Shaping an antibody Fv against a GreA/GreB C-terminal domain

This site asks a binder to cover hydrophobic side chains while satisfying the charged groups and exposed backbone around them, on a surface made largely of strands and loops. The target is a Rhizobium protein containing a transcription elongation factor GreA/GreB C-terminal domain. All structures and outcomes here are model predictions, not experimental measurements.

Target sequence: MFKAEEAIAELDKALALSGELISLYRYEGNVSPRIKAHEVTVNAFVRPVKNDELVGDIKLTDLVVIISPSGLGGLAPLKKSDKVLVDGRELNIEIPKPIRMRNVLVRYTLLARG

Starting Fv: VH: QVQLQQSGPRLVRPSQTLSLTCAISGDSISRSTLTWSWIRQSPSRGLEWLGRTYGDSDIPNDYAVSVKSRITVNPDTSRNQFTLQLNSVTPEDTALYYCARAISRRKRGLRTLFDYWGQGTLVTVSS VL: QSALTQPASVSGSPGQSITISCTGTSSDIGAYKLVNWYQQHPDKAPKVLLYEVSKRASGVSSRFSGSKSGNTASLTISGLQAEDQADYHCSSLTTNSKWVFGGGTKLTVL

Folding the sequences together gives this model.
């Protein structure tokens, strides 16, 4: 039986081997300058949206960002409008899709848009 | 040839504001693939990262927890420079201050390497 | 106190190999393959030597190598030369996207 802990561990291994480092954070308050909260750096797989994924409001210029729940700290659970810093660009998380095994979070698939 | 040239006063009294400037030649503070940092060095603490600016982007500066309440880094795109302000200084702020550029060595990576440094400015905080 | 622990000093003779350690935590050294080493000669700014644990900056001799195991990174200098006499600083990105440095190691070439 494949356990959630093993799924997370395998994803962490794959992301560390083949992924890239990104930053995730949330802005809090309505003050200027804005304050980053819960900023974390994590390994991620980043790719553009595929043509067969263009459904609803998804755009070809969107990025798919795959991350593990490991290392999210107080930033979890991820929300719409949390931020991803990728290649010097601050992107908005439009869809923070959690993937679960027997109600245990094992992965996020994020749709990020600049 | 990228060069970072520092300027600013070398003596600051306790409770005053330490202000330093880092002028950039051979590069642009507005390049979105870079960040610009202040780092200081003292015998008791070694090198200590203070904070960074993302240039003229809308991304707010990041600061070290130890100085967050007292520090401001201001980019100035018209002069191609950035400044450090550190308020309410004490003798513990006596240090050799450096500015530095951070780059990524990967095409799609975080800015993770301080590849160019200013010449350093020794700032003494004393009466 | 520095966030990363380095020995205060190390010495070696010309031609020998020496190793400088840099110990942190799972929230910095242990988190990623993102450890840098900087060389600093007297009265000079630090200069990048190694990045991403083991990659050499442009123009850096293959005598310099780096490795990491768990929460400890290591810089090894083989074939020690007089010009290697300098201070050596390690750095790591933290899991909250900030930088930490070691306290520095003074290398003396005898």

HC and LC mark the binder's heavy and light chains, and numbering is sequential along each chain. Each trial is built on and compared with the current lead, initially the starting Fv.

1. Let's talk about HC Y54A/R108L. HC Y54 in CDR-H2 rests against target L85, while HC R108 in CDR-H3 lies against target E20, V46, V86 and D87. The pair is predicted to hurt binding badly. No reliable pose emerges; lost packing is a plausible cause, but the substitutions cannot be judged separately.

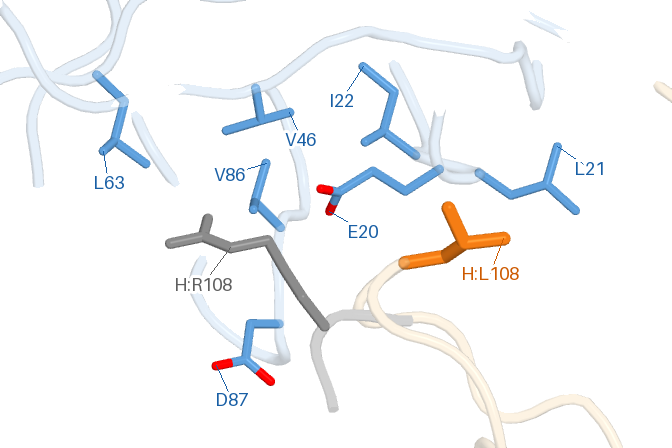
HC R108L overlaid on the earlier pose near target E20, V46, V86 and D87, with the old side chain gray, the new one orange and target residues blue. The close-ups each come from a single predicted structure, whose polar contacts are dashed; the discussion ignores those that don't recur across predictions.

2. HC I59N/LC Y32T changes an isoleucine that contacts target E90 and a CDR-L1 tyrosine that covers target L21 and T41, hydrogen-bonding to the latter's backbone. Predicted affinity turns out far lower. The complex is not confidently placed. Threonine probably cannot match tyrosine's reach, and asparagine offers less nonpolar surface than isoleucine, so either could be responsible.

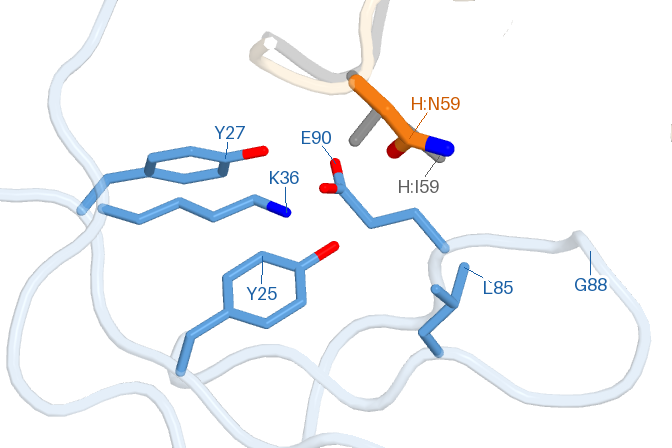
HC I59N overlaid on the earlier pose near target Y25, Y27 and E90.

3. HC Y54L alone replaces the tyrosine beside target L85. The predicted direction for binding is sharply downward, with no dependable pose. Since leucine is also hydrophobic, the position seems to need something more specific, perhaps tyrosine's flat ring or its hydroxyl.

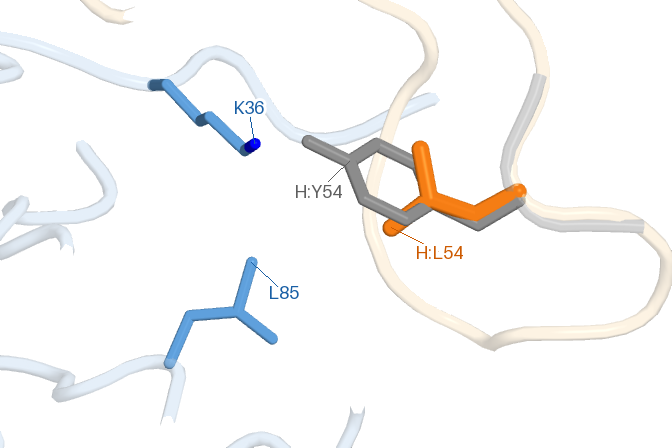
HC Y54L overlaid on the earlier pose beside target K36 and L85.

4. HC S32D/LC L93N alters peripheral residues: the CDR-H1 serine grazes target G88, and the CDR-L3 leucine grazes target T41. The computed verdict is a large impairment, and the binding geometry is uncertain. Such faint original contacts do not explain the loss.

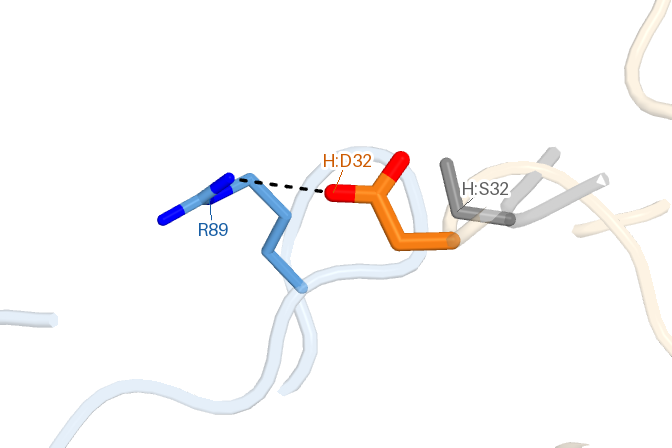
HC S32D with target R89.

5. Consider HC K107R/LC L34A. The CDR-H3 lysine only brushes target D87, while the CDR-L1 leucine sits against target L21. The pair is predicted to help binding greatly, and both substitutions enter the current lead. HC R107 merely skims target E20 and D87, and LC A34 hardly reaches target L21. The gains lie elsewhere: HC R108 forms a backbone-to-backbone hydrogen bond with target D87, the HC G109 backbone bonds to target E20, and HC L110 meets target L85. The smaller alanine may give CDR-H3 room to settle, though neither substitution is tested alone.

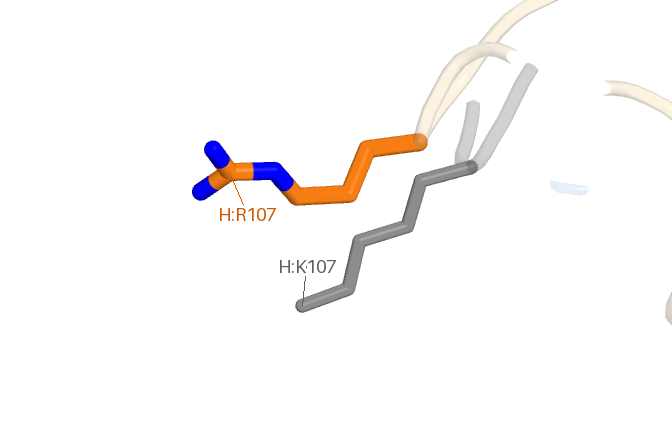
HC K107R, with no target residue close enough to draw.

6. HC P60Y replaces the CDR-H2 proline nestled against target Y27 and K36. Modelled affinity comes out far lower, and no trustworthy pose remains. Proline's compact ring and restricted backbone probably suit this spot in a way a bulky aromatic cannot.

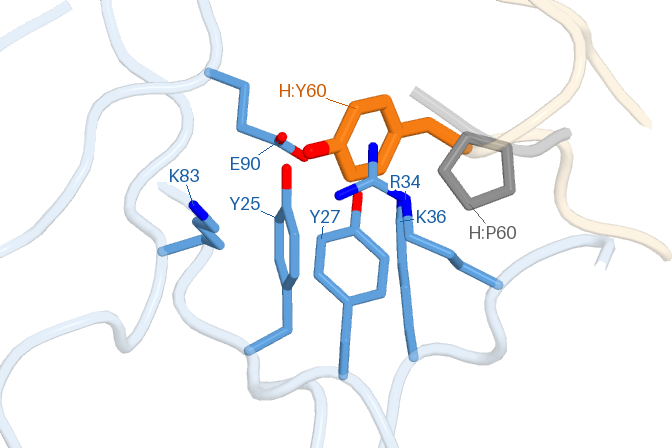
HC P60Y overlaid on the earlier pose near target Y27, R34 and K36.

7. HC R108H/LC S97N changes both CDR3 loops. The arginine contacts target E20, V46, V86 and D87, with backbone hydrogen bonds to E20 and D87. The serine lies against target E39 and bonds to target T41 through side chain and backbone. Predicted binding moves upward, and both substitutions are carried forward. HC H108 keeps only the packing against target E20, while HC G109 takes up a backbone bond with target D87. LC N97 retains the backbone bond to target T41 and adds a hydrogen bond to target E39. An amide suits a carboxylate partner, but this trial cannot apportion the gain.

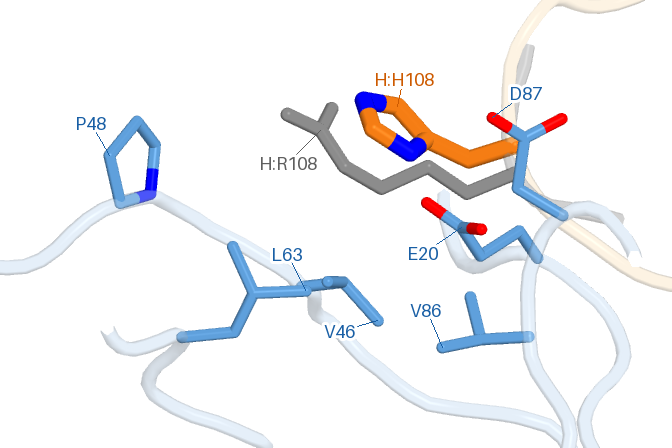
HC R108H with target E20, V46, V86 and D87.

8. LC N97S returns serine to the position where asparagine bonds to target E39 and T41. The prediction is an impairment, so asparagine stays. Serine bonds to target S23 and T41 but not E39, and target D87 loses both its backbone bond with HC G109 and a salt bridge with HC R111. This isolates a benefit of asparagine, probably its reach to target E39, perhaps with an indirect effect on how CDR-H3 sits.

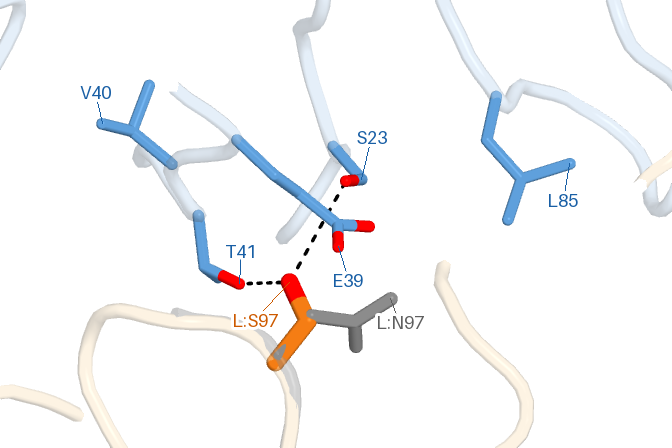
LC N97S with target S23, E39 and T41.

9. Let's look at LC L93F/N96D. The leucine lightly touches target L21 and T41, and the asparagine lightly touches target E39 and T41. The pair is expected to hurt binding severely. LC F93 packs more fully against target L21 and T41, but LC D96 holds no steady contact. The HC D58 bond to target R34 disappears, as do the contacts of HC G109 and R111 with target D87. The ring may shift the Fv, or the aspartate may be repelled by target E39. Either way, closer local packing does not guarantee a better interface.

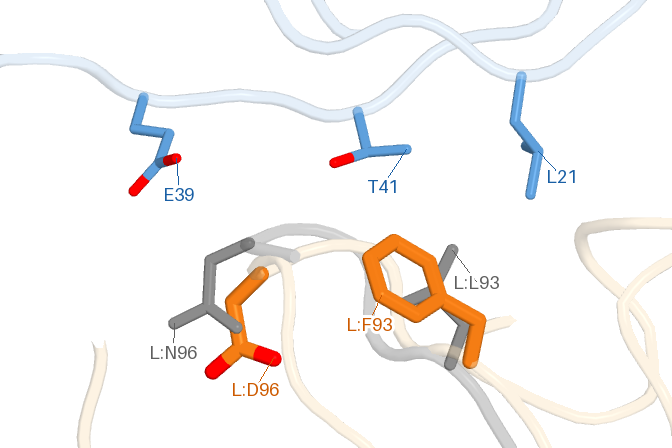
LC L93F/N96D with target L21, E39 and T41.

10. HC P60W/LC Y32H changes the proline against target Y27 and K36, along with the tyrosine that covers target L21 and bonds to the target T41 backbone. Computed affinity turns out much lower, without a credible pose. Tryptophan may fit poorly, as tyrosine seems to in trial 6, and histidine may also be too short to keep the hydrogen bond.

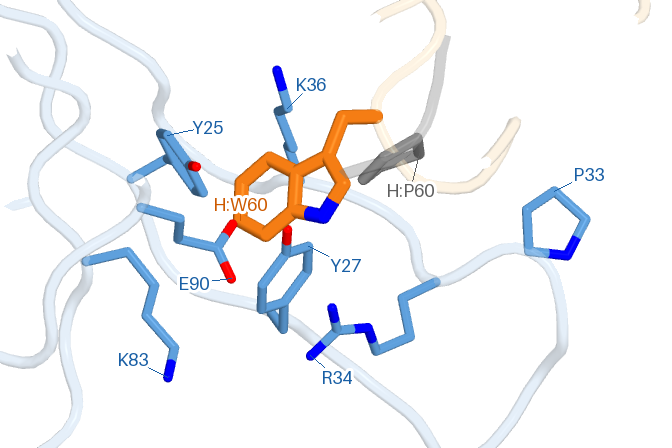
HC P60W overlaid on the earlier pose near target Y27, P33, R34 and K36.

11. LC N97H puts an imidazole in place of the amide bonded to target E39, beside target T41. Predicted binding heads steeply downward, and the pose is unresolved. Histidine can donate hydrogen bonds too, so its bulk or geometry is the likelier problem.

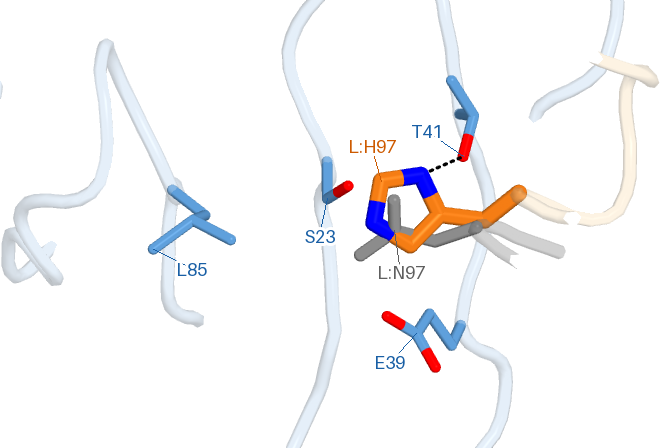
LC N97H with target S23, E39, T41 and L85.

12. HC I59Q replaces the isoleucine lying against target E90. The modelled result is a major impairment, with no reliable placement. A polar side chain might look attractive beside glutamate, but the original contact is packing, which a branched hydrocarbon probably does better. Trial 2 is consistent with that reading.

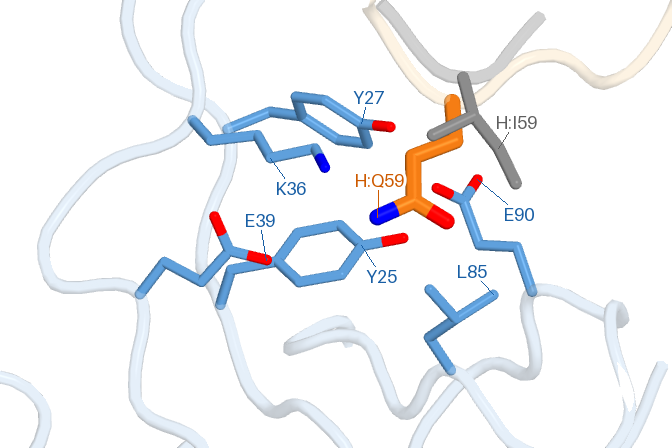
HC I59Q overlaid on the earlier pose near target Y25, L85 and E90.

13. Take HC L110V, where leucine contacts target L21, I22 and L85 and pairs its backbone with that of L21. The substitution is predicted to help binding and joins the current lead. Valine keeps the backbone bond and lies along target L21, I22 and S23. HC H108 now packs against target L21 and bonds to its backbone, while HC G109 trades its bonds to target E20 and D87 for one with the target G88 backbone. HC Y54 no longer packs against target L85. Valine is shorter and favors extended backbone, which may let the loop fit the target strand more closely.

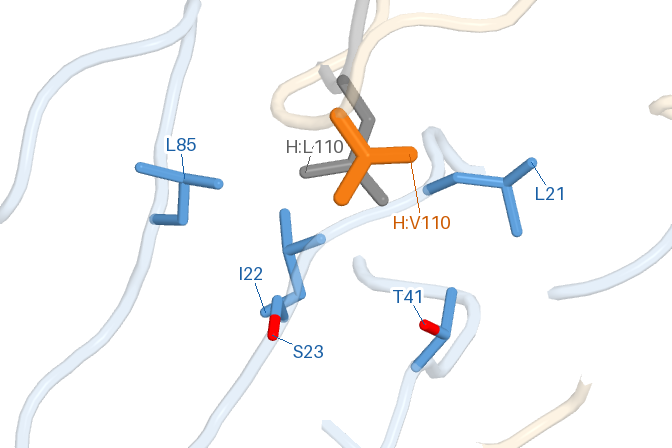
HC L110V with target L21, I22, S23 and L85.

14. LC N97M replaces the asparagine that touches and hydrogen-bonds to target E39 while its backbone bonds to target T41. Expected affinity ends up far lower, and no convincing pose is found. Methionine is longer and has no side-chain donor, so it probably serves this polar patch poorly.

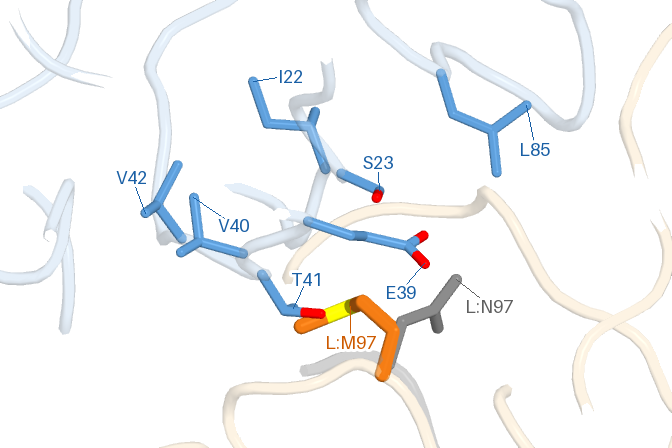
LC N97M overlaid on the earlier pose near target S23, E39 and T41.

15. HC G109S/LC N96S changes a glycine whose backbone pairs with target L21 and G88, and an asparagine that skims target E39 and T41. The computed direction for binding is strongly downward. The geometry is too uncertain to read. A side chain at HC position 109 could crowd the backbone pairing, although the LC substitution may contribute.

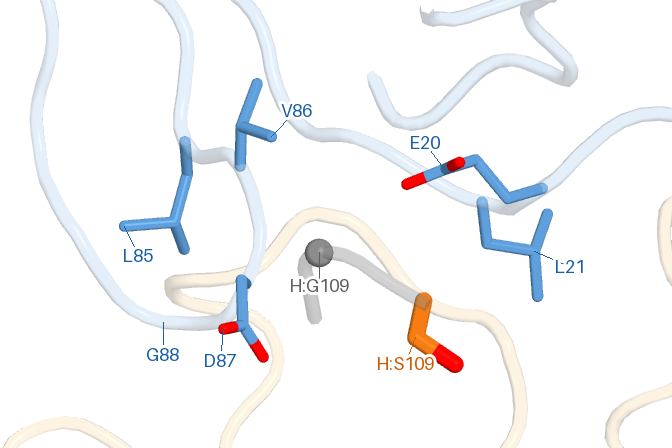
HC G109S overlaid on the earlier pose near target L21, D87 and G88.

16. HC D58L replaces the CDR-H2 aspartate whose backbone bonds to target R34. A large impairment is predicted, with no well-defined pose. A backbone contact alone does not explain this; aspartate may support the loop's shape or complement the nearby positive charge.

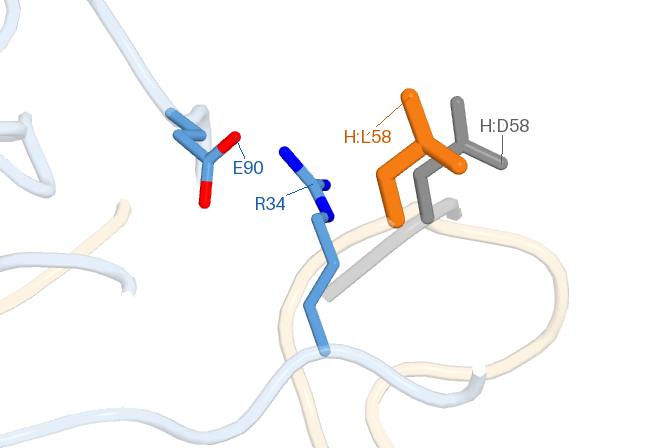
HC D58L overlaid on the earlier pose beside target R34 and E90.

The best design overall is the lead from trial 13, carrying HC K107R/R108H/L110V and LC L34A/S97N. Its modelled interface is confident, and its predicted binding is far better than that of the starting Fv.

Final sequence: VH: QVQLQQSGPRLVRPSQTLSLTCAISGDSISRSTLTWSWIRQSPSRGLEWLGRTYGDSDIPNDYAVSVKSRITVNPDTSRNQFTLQLNSVTPEDTALYYCARAISRRRHGVRTLFDYWGQGTLVTVSS VL: QSALTQPASVSGSPGQSITISCTGTSSDIGAYKAVNWYQQHPDKAPKVLLYEVSKRASGVSSRFSGSKSGNTASLTISGLQAEDQADYHCSSLTTNNKWVFGGGTKLTVL

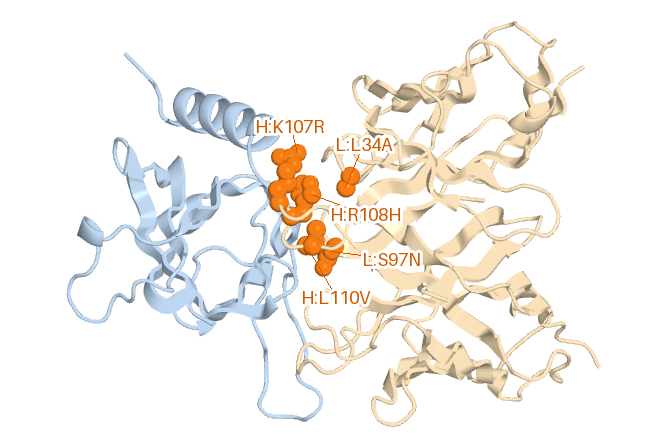
The final complex, with the target pale blue, the binder pale orange and side chains that differ from the start as orange spheres.

The predictions favor a binder that meets this target's backbone closely with modestly sized side chains. In CDR-H3, HC H108, G109 and V110 follow target E20 through S23 and reach target G88, with valine preferred over leucine. LC Y32 and the LC T95 backbone hold target T41, while LC position 97 prefers asparagine's small amide facing target E39 over serine, histidine or methionine. LC A34 and HC R107 are supported only as a pair.

In CDR-H2, the predictions favor keeping HC Y54, which finally hydrogen-bonds to target K36, along with acidic HC D58 near target R34, nonpolar HC I59 against target E90 and compact HC P60 against target Y27 and K36. Framework residue HC D62 adds a salt bridge to target K36 but sits near the like charge of target E39, and is untested. The predictions argue against aromatics at HC position 60, polar amides at HC position 59 and leucine at HC position 54 or 58. Less certainly, because it is changed only in a pair, they also argue against adding a side chain at HC G109.